Q: What is the target, and where does the binder sit?

A: It is a LEA-2 subgroup domain-containing protein from Bacteroidota, of the late embryogenesis abundant family, and the sequence may cover just one domain. The site is largely hydrophobic, with leucine-rich helices on one side and strands and loops bearing aromatic residues alongside. None of these binders has been made or tested, so all structures and binding effects are predictions.

Q: Here is the target sequence: MKNKLLLCSYLILSLAMTACRAPKDLEFREYNSVSLDNMSFTSSTLKMNLVYYNPNNFGLELKRTELDIYVDSTFLGHSSQELQVAVPRRDVFTIPLKVELDMKNLLKNGLTTLLNKEVLVRAVGNVKVGKAGVYKNIKVDYSSKQQFSLF

And here is the starting design, a 70-residue minibinder: DEEELRELMAEAVLLLLVYRLRVARSGSEGKEETKEAREALVKALESGDPEAIREAMKEARRILEEIEQQ

Predicted structure:
């Protein structure tokens, strides 16, 4: 009888432990609204909207992003944003992205990178996410191939 | 004069970036006109010729305006 109660407790705890799964990655859907924010070549900002889907059964809030953006190992620019983006459970959401471009580096290396048939876009840094006033910084090192040429 | 060329080339690189992103988003990458304009802008940038760069930028902007009106 004592052993059966211990076994039931272990099975219940084991089921509870397996129910605590790691969050699934957000799924990229599209980008839109691509623009440049200024006409000064000493300070240029690339702006766009990123649309994602949250496949998780829980929501959260995106509070801050601090990302370095690379194209084929060439530094494109830095994005540092204070946000209040709701990430609803099992729904789409939009992240506004602003990248402060490194014009010196773009002039040196940007042309070759933009001429590649297929480029590797890499975002490296930290994001701050949370729920109910509890926030955590998460390291990000995300890469995606983008094809800018059809031929 | 060197500064003016540097500024023009920076503007052209930024335009090329926006052009490639918007053409890809619109689904127009396969059109001959959009490919030719992109290649002309790239070629002009490689040449360093300010007049060629300005002409290629003008054509790229015209195509972007057409895409936005569709």
């Amino acid at each position: 009888m004592k052993n059966k109660l211990l076994l039931c407790s272990y099975l219940i705890l084991s089921l509870a432990m397996t129910a605590c799964r790691a969050p699934k990655d957000l799924e990229f859907r599209e980008y839109n609204s691509v623009s440049l924010d200024n006409m000064s070549f000493t300070s240029s900002t690339l702006k766009m909207n990123l649309v994602y889907y949250n496949p998780n059964n829980f929501g959260l809030e995106l509070k801050r992003t601090e990302l370095d953006i690379y194209v084929d190992s060439t530094f494109l620019g830095h994005s540092s944003q204070e946000l209040q983006v709701a990430v609803p459970r099992r729904d789409v959401f939009t992240i506004p992205l602003k990248v402060e471009l490194d014009m010196k580096n773009l002039l040196k290396n940007g042309l070759t990178t933009l001429l590649n048939k297929e480029v590797l876009v890499r975002a490296v840094g930290n994001v701050k996410v949370g729920k109910a006033g509890v926030y955590k910084n998460i390291k990000v090192d995300y890469s995606s191939k983008q094809q800018f040429s059809l031929f | 004069d060197e500064e003016e060329l540097r500024e023009l080339m920076a503007e052209a690189v930024l335009l090329l970036l926006v052009y490639r992103l918007r053409v890809a988003r619109s689904g127009s990458e396969g059109k001959e006109e959009t490919k030719e304009a992109r290649e002309a802008l790239v070629k002009a940038l490689e040449s360093g010729d300010p007049e060629a760069i300005r002409e290629a930028m003008k054509e790229a902007r015209r195509i972007l305006e057409e895409i936005e009106q569709q």

How do they meet?

A: The binder's first helix supplies most of the interface, running from the target's F41 past L36 and M103 to Y31. Its second helix rests against the target's L111, L115 and F151. This design is our first baseline, meaning the best so far, on which each trial is built and judged.

Q: What happens with the mutations E7K and V18G in the first helix?

A: The pair ranks lower. In the baseline, binder E7 lies against target F41, and V18 against target L36. One mutation reverses a charge and the other removes a hydrophobic side chain. The variant has no reliable pose, so their effects cannot be separated.

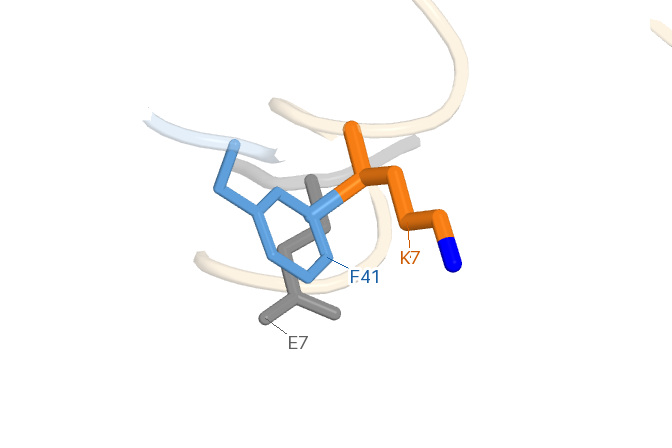
E7K near target F41, with the old side chain gray, the new one orange and target residues blue. The close-ups each come from a single predicted structure, whose polar contacts are dashed; the discussion ignores those that don't recur across predictions.

Q: What about E7L, M9L, L17M and E29K together?

A: They are predicted to diminish binding. Binder E7, L17 and loop residue E29 originally meet target F41, L114 and L150 respectively, while M9 grazes L107. Leucine might seem a natural partner for F41, but no dependable arrangement emerges to show how any of the replacements fits.

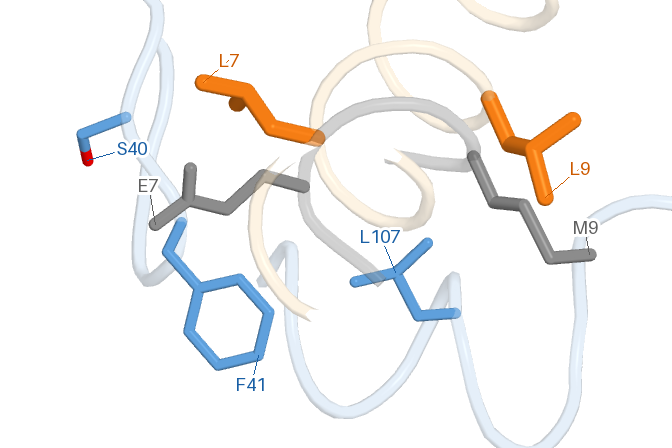
E7L and M9L beside target S40, F41 and L107.

Q: How do M9W, V13Y, R20L and E29L fare?

A: This is a predicted loss, with the binder's placement uncertain. Large rings replace binder M9 and V13, which lightly touch target L107 and L114, and E29 changes beside target L150. Leucine at 20 also cannot make arginine's side-chain hydrogen bonds to the backbone of target L114 and F148. Crowding or lost polar anchoring could be responsible.

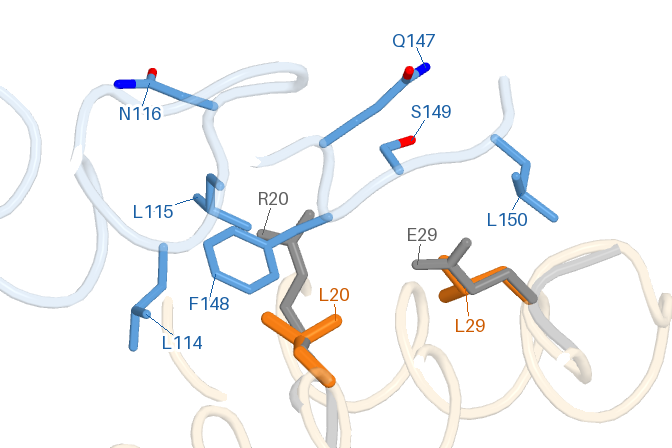
R20L and E29L overlaid on the baseline pose, near target L114, F148 and L150.

Q: And A10G with E11Q?

A: That variant ranks lower. Binder A10 nestles against target F41 and L107, while E11 only brushes F41. Glycine removes the methyl group and tends to loosen a helix, which may matter here, but there is no trustworthy new pose to check.

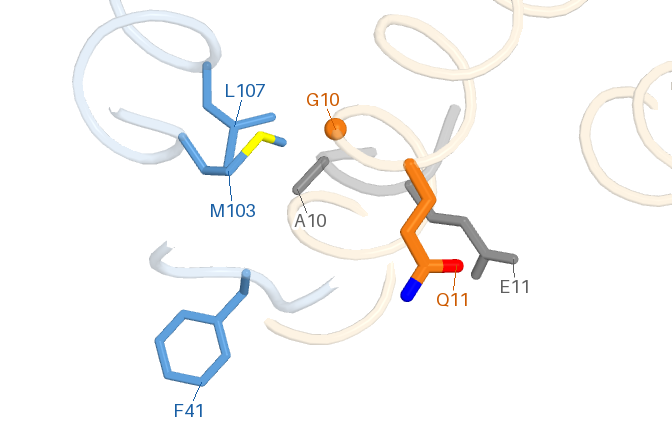
A10G and E11Q with target F41, M103 and L107.

Q: What does L14G do, in the middle of the first helix?

A: It brings a large predicted gain and becomes the baseline. Binder L14 presses on target L36 and M103, whereas glycine hardly reaches them. Binder V13 now meets M103 and V18 meets V34, although A10 loses L107. The leucine may have been propping the helix away from the target, so that removing it lets neighbouring residues settle in.

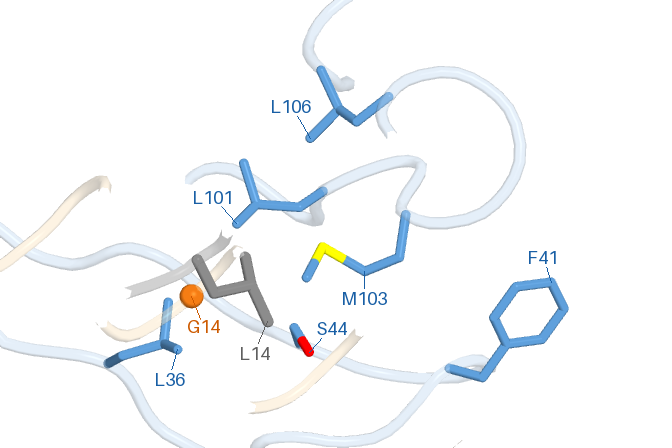
L14G among target L36, F41, L101, M103 and L106.

Q: Moving to the second helix, what about E46K?

A: The ranking is essentially unchanged, so the baseline stays. Binder E46 has no lasting target contact, and lysine merely skims L115. This peripheral position seems to tolerate either charge.

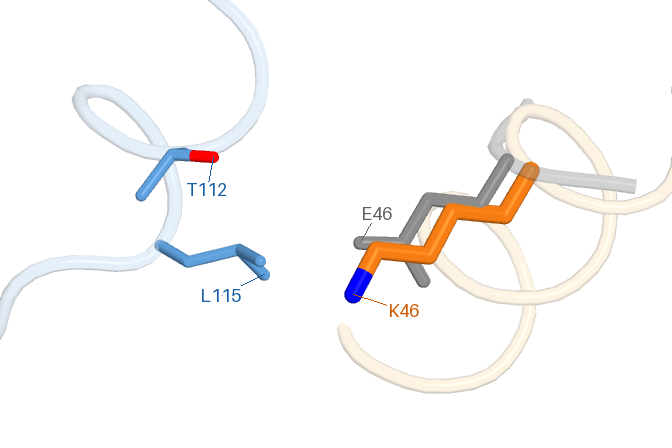
E46K near target T112 and L115.

Q: And G30V, in the loop between the binder's helices?

A: It ranks about level and is not kept. Glycine has no steady partner, while valine grazes target F151. Binder A24 also picks up target F148, and K35 picks up F151, but these additions bring no clear predicted benefit.

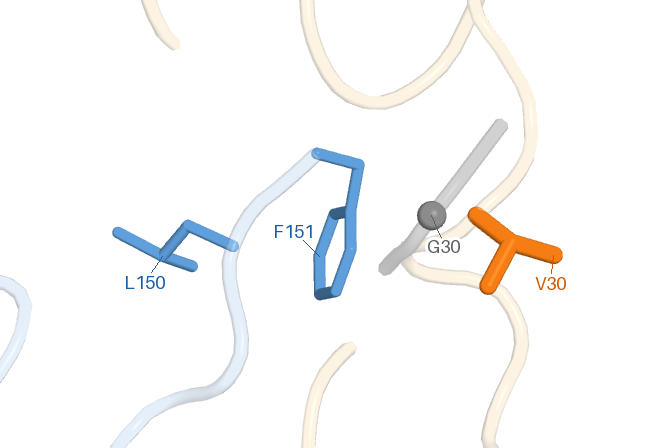
G30V beside target L150 and F151.

Q: How does E11Q do when paired with R25K?

A: The pair is predicted to boost binding, and both mutations join L14G in the baseline. Binder Q11 lies on target M39, as E11 did. K25 keeps arginine's salt bridge to target E30, its hydrogen bond to the Y31 backbone and its packing on Y31. Lysine preserves the positive charge that suits E30, but the unchanged contacts do not explain the gain or assign it to either mutation.

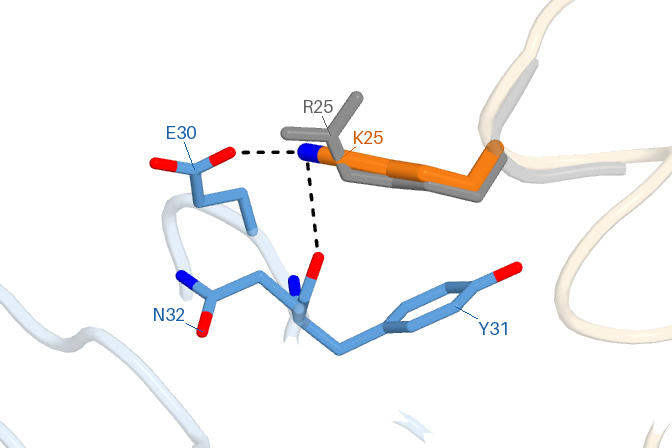
R25K with target E30, Y31 and N32.

Q: What is the effect of E7A alone?

A: It ranks lower. In this baseline, binder E7 lies along target S40 and F41 and hydrogen-bonds to the F41 backbone. Alanine only just reaches F41, and binder R6 loses its contact with that residue too. Glutamate's length and hydrogen-bonding tip probably help secure this end of the helix, consistent with the earlier lysine and leucine variants.

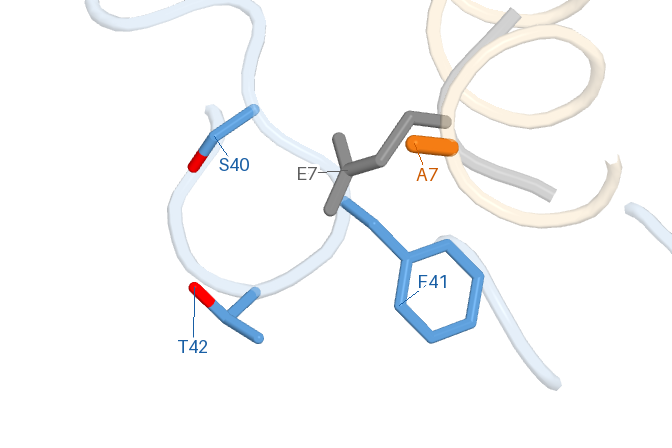
E7A next to target S40, F41 and T42.

Q: What about M9Y, R20Q, L21M and L45Y?

A: Together they give a predicted loss. Binder Y9 touches target L107 less than methionine did. Q20 keeps F148 but gives up packing on L115 and N116, and its hydrogen bond moves from the L115 backbone to that of L114. M21 retains Y31 and V34 while trading L46 and F148 for M48, and Y45 shifts from T112 to L107 and L111.

Elsewhere, binder L17 gains target L114, but A10 loses M103 and R22 loses its hydrogen bond to the V34 backbone. The new contacts apparently fail to compensate, though no single mutation can be blamed.

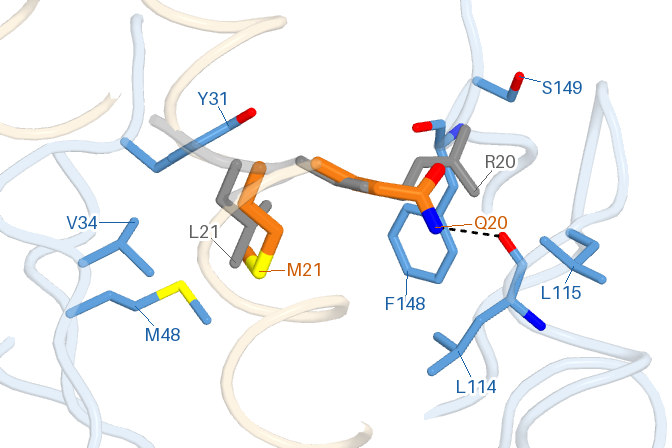
L21M and R20Q near target Y31, V34, M48, L114 and F148.

Q: Suppose the mutations are E7L, L16W, E29L and R38I?

A: The design ranks far lower. Leucine and isoleucine cannot supply the side-chain hydrogen bonds from binder E7 to the target F41 backbone and from R38 to target N116. Tryptophan adds bulk where L16 meets target L115, and E29 is replaced beside F148. Without a credible pose, lost hydrogen bonds and crowding remain only possible causes.

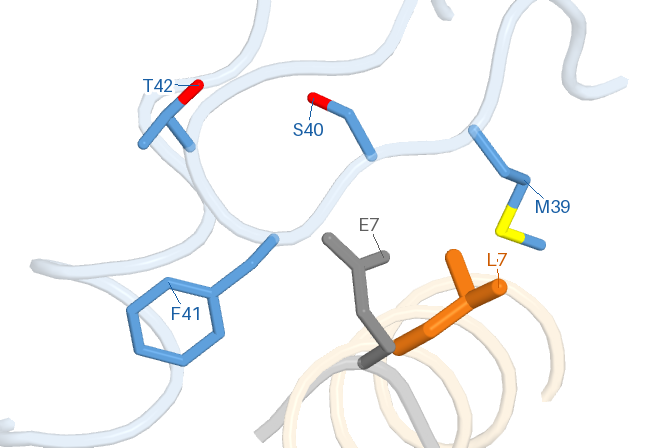
E7L with target M39, S40, F41 and T42.

Q: What does V18L do?

A: It is predicted to diminish binding. Binder V18 sits against target V34 and L36. Leucine keeps V34 but exchanges L36 for S35, and binder R20 loses its packing on L115. The longer side chain may nudge the helix out of place. Glycine here was also part of a lower-ranking pair, so valine may be about the size this spot accommodates.

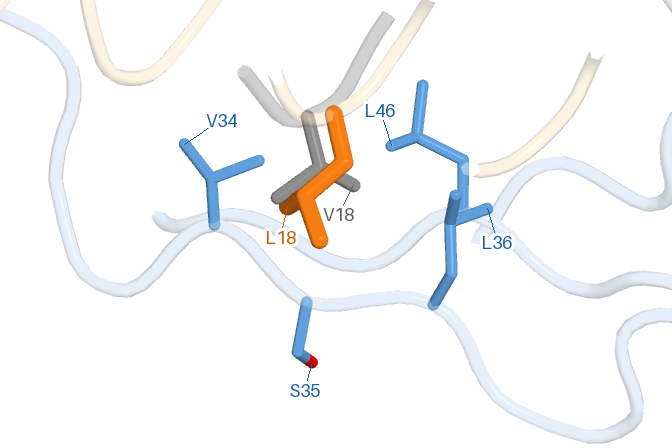
V18L among target V34, S35, L36 and L46.

Q: And M9K by itself?

A: There is no appreciable predicted change, and the baseline stands. Both side chains rest on target L107. Lysine's hydrocarbon stem can plausibly stand in for methionine while its charged tip stays in water.

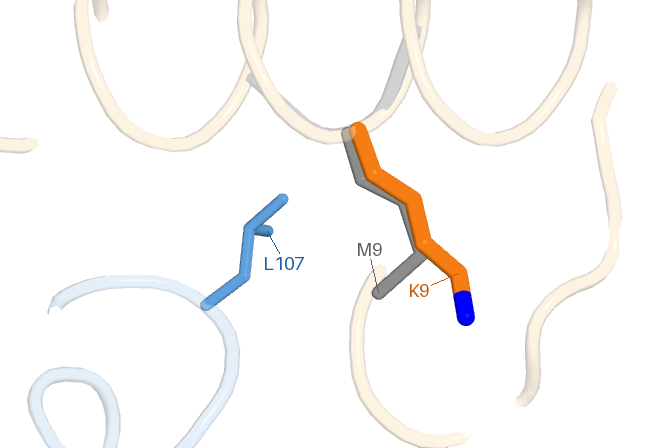
M9K beside target L107.

Q: How do E39R and E46Q fare in the second helix?

A: They rank much the same as the baseline and are not adopted. Neither residue at binder position 39 holds a steady contact. Q46 drops the hydrogen bond that E46 makes to target T113 in this baseline, and binder E29 loses F148. Neither interaction appears essential.

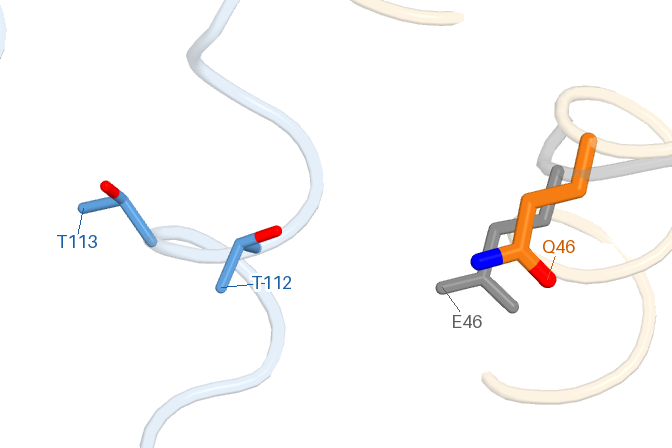
E46Q near target T112 and T113.

Q: What about combining M9K, L17I, S28L and E39R?

A: This ranks higher, and all four enter the baseline. Binder K9 keeps target L107. I17 retains L46 and swaps L101 for L114, while loop position 28 stays without a steady partner. R39 now hydrogen-bonds to the backbone of target F151, and binder R20 loses its packing on L115.

Isoleucine's different branching may suit this leucine-lined patch. It is a reasonable suspect, since M9K alone and E39R with E46Q were neutral, but no variant isolates it.

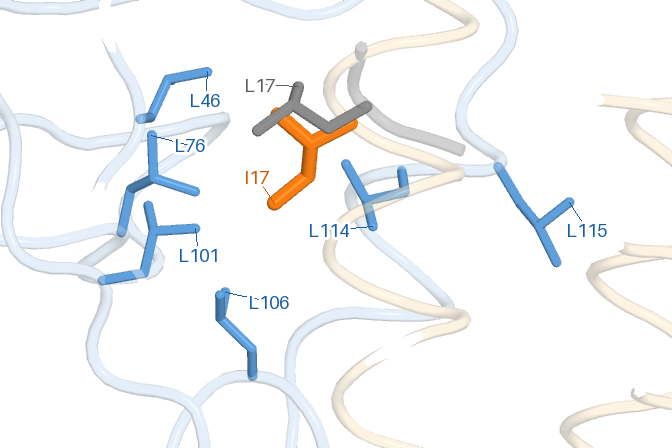
L17I among target L46, L76, L101, L106, L114 and L115.

Q: What happens with R39K?

A: Predicted binding holds about steady, and arginine stays. Lysine loses the hydrogen bond to the target F151 backbone and finds no stable substitute. That suggests this bond contributed little to the preceding gain.

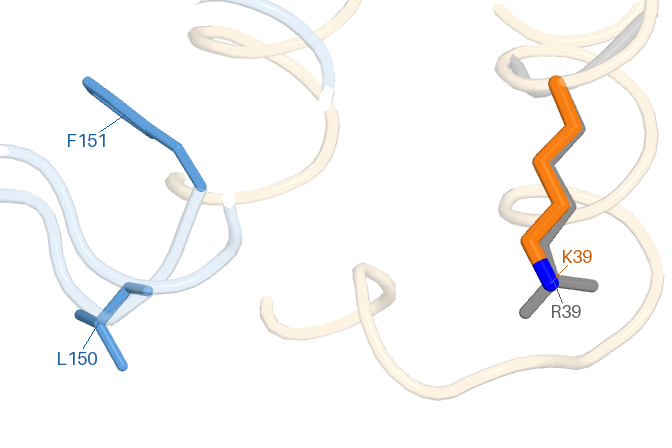
R39K near target L150 and F151.

Q: And V13H with R22W, both in the first helix?

A: The result is a large predicted loss. Binder V13 fits against target M103, L106 and L107, a hydrophobic cluster probably ill suited to a larger, polar histidine. R22 lies on target V34 and hydrogen-bonds to its backbone, a role tryptophan may be unable to fill. The variant has no convincing pose, and either mutation could be responsible.

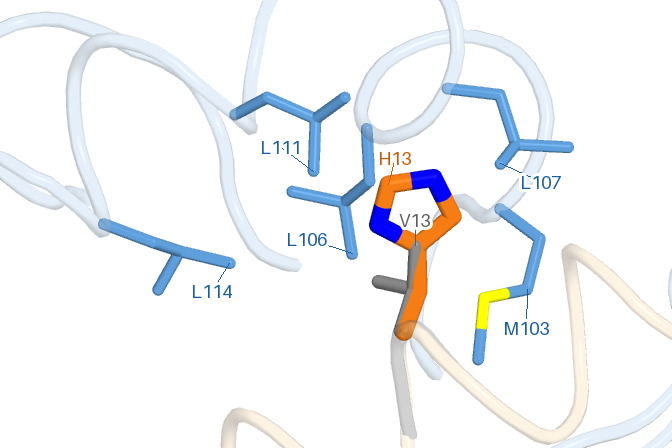
V13H overlaid on the baseline pose, with target M103, L106, L107, L111 and L114.

Q: Which design comes out best overall?

A: The one carrying M9K, E11Q, L14G, L17I, R25K, S28L and E39R. It ranks far higher than the start, and its interface is predicted with confidence.

Its sequence is: DEEELRELKAQAVGLLIVYRLRVAKSGLEGKEETKEARRALVKALESGDPEAIREAMKEARRILEEIEQQ

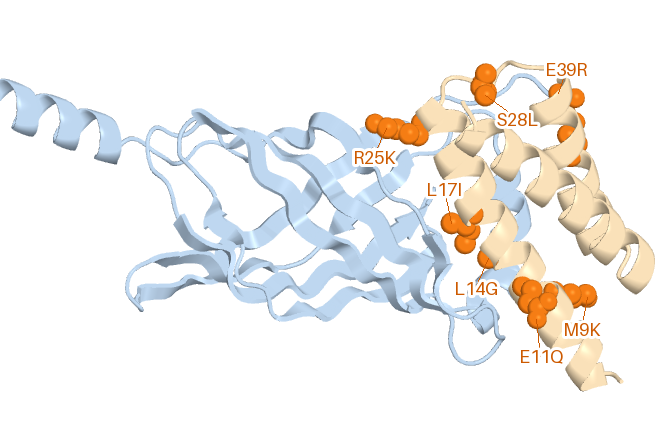
The final complex, with the target pale blue, the binder pale orange and side chains that differ from the start as orange spheres.

Q: What does this target want from a binder?

A: The predictions favor a closely fitting first helix with small or medium hydrophobic side chains. The clearest evidence is for glycine over leucine at binder position 14, facing target L36 and M103, and valine over leucine at 18, facing V34. Around them, A10 meets target F41 and M103, V13 meets M103, L106 and L107, and I17 and L21 share L46. Binder L16, V42 and L45 cover target L114, L115 and L111 respectively.

Long polar side chains are favored where the target's backbone is accessible: binder E7 at target F41, R20 at L114 and R22 at V34, though only E7 was changed alone. A positive residue at 25 complements target E30 and reaches Y31. Binder positions 30, 39 and 46 are tolerant, and 9 accepts methionine or lysine.

The predictions argue against shortening E7 or adding bulk at 14 and 18. More tentatively, since the evidence comes from combined mutations, they disfavor rings at 9, 13, 16 and 22, and replacing hydrogen-bonding side chains with hydrophobic ones simply because the site is hydrophobic.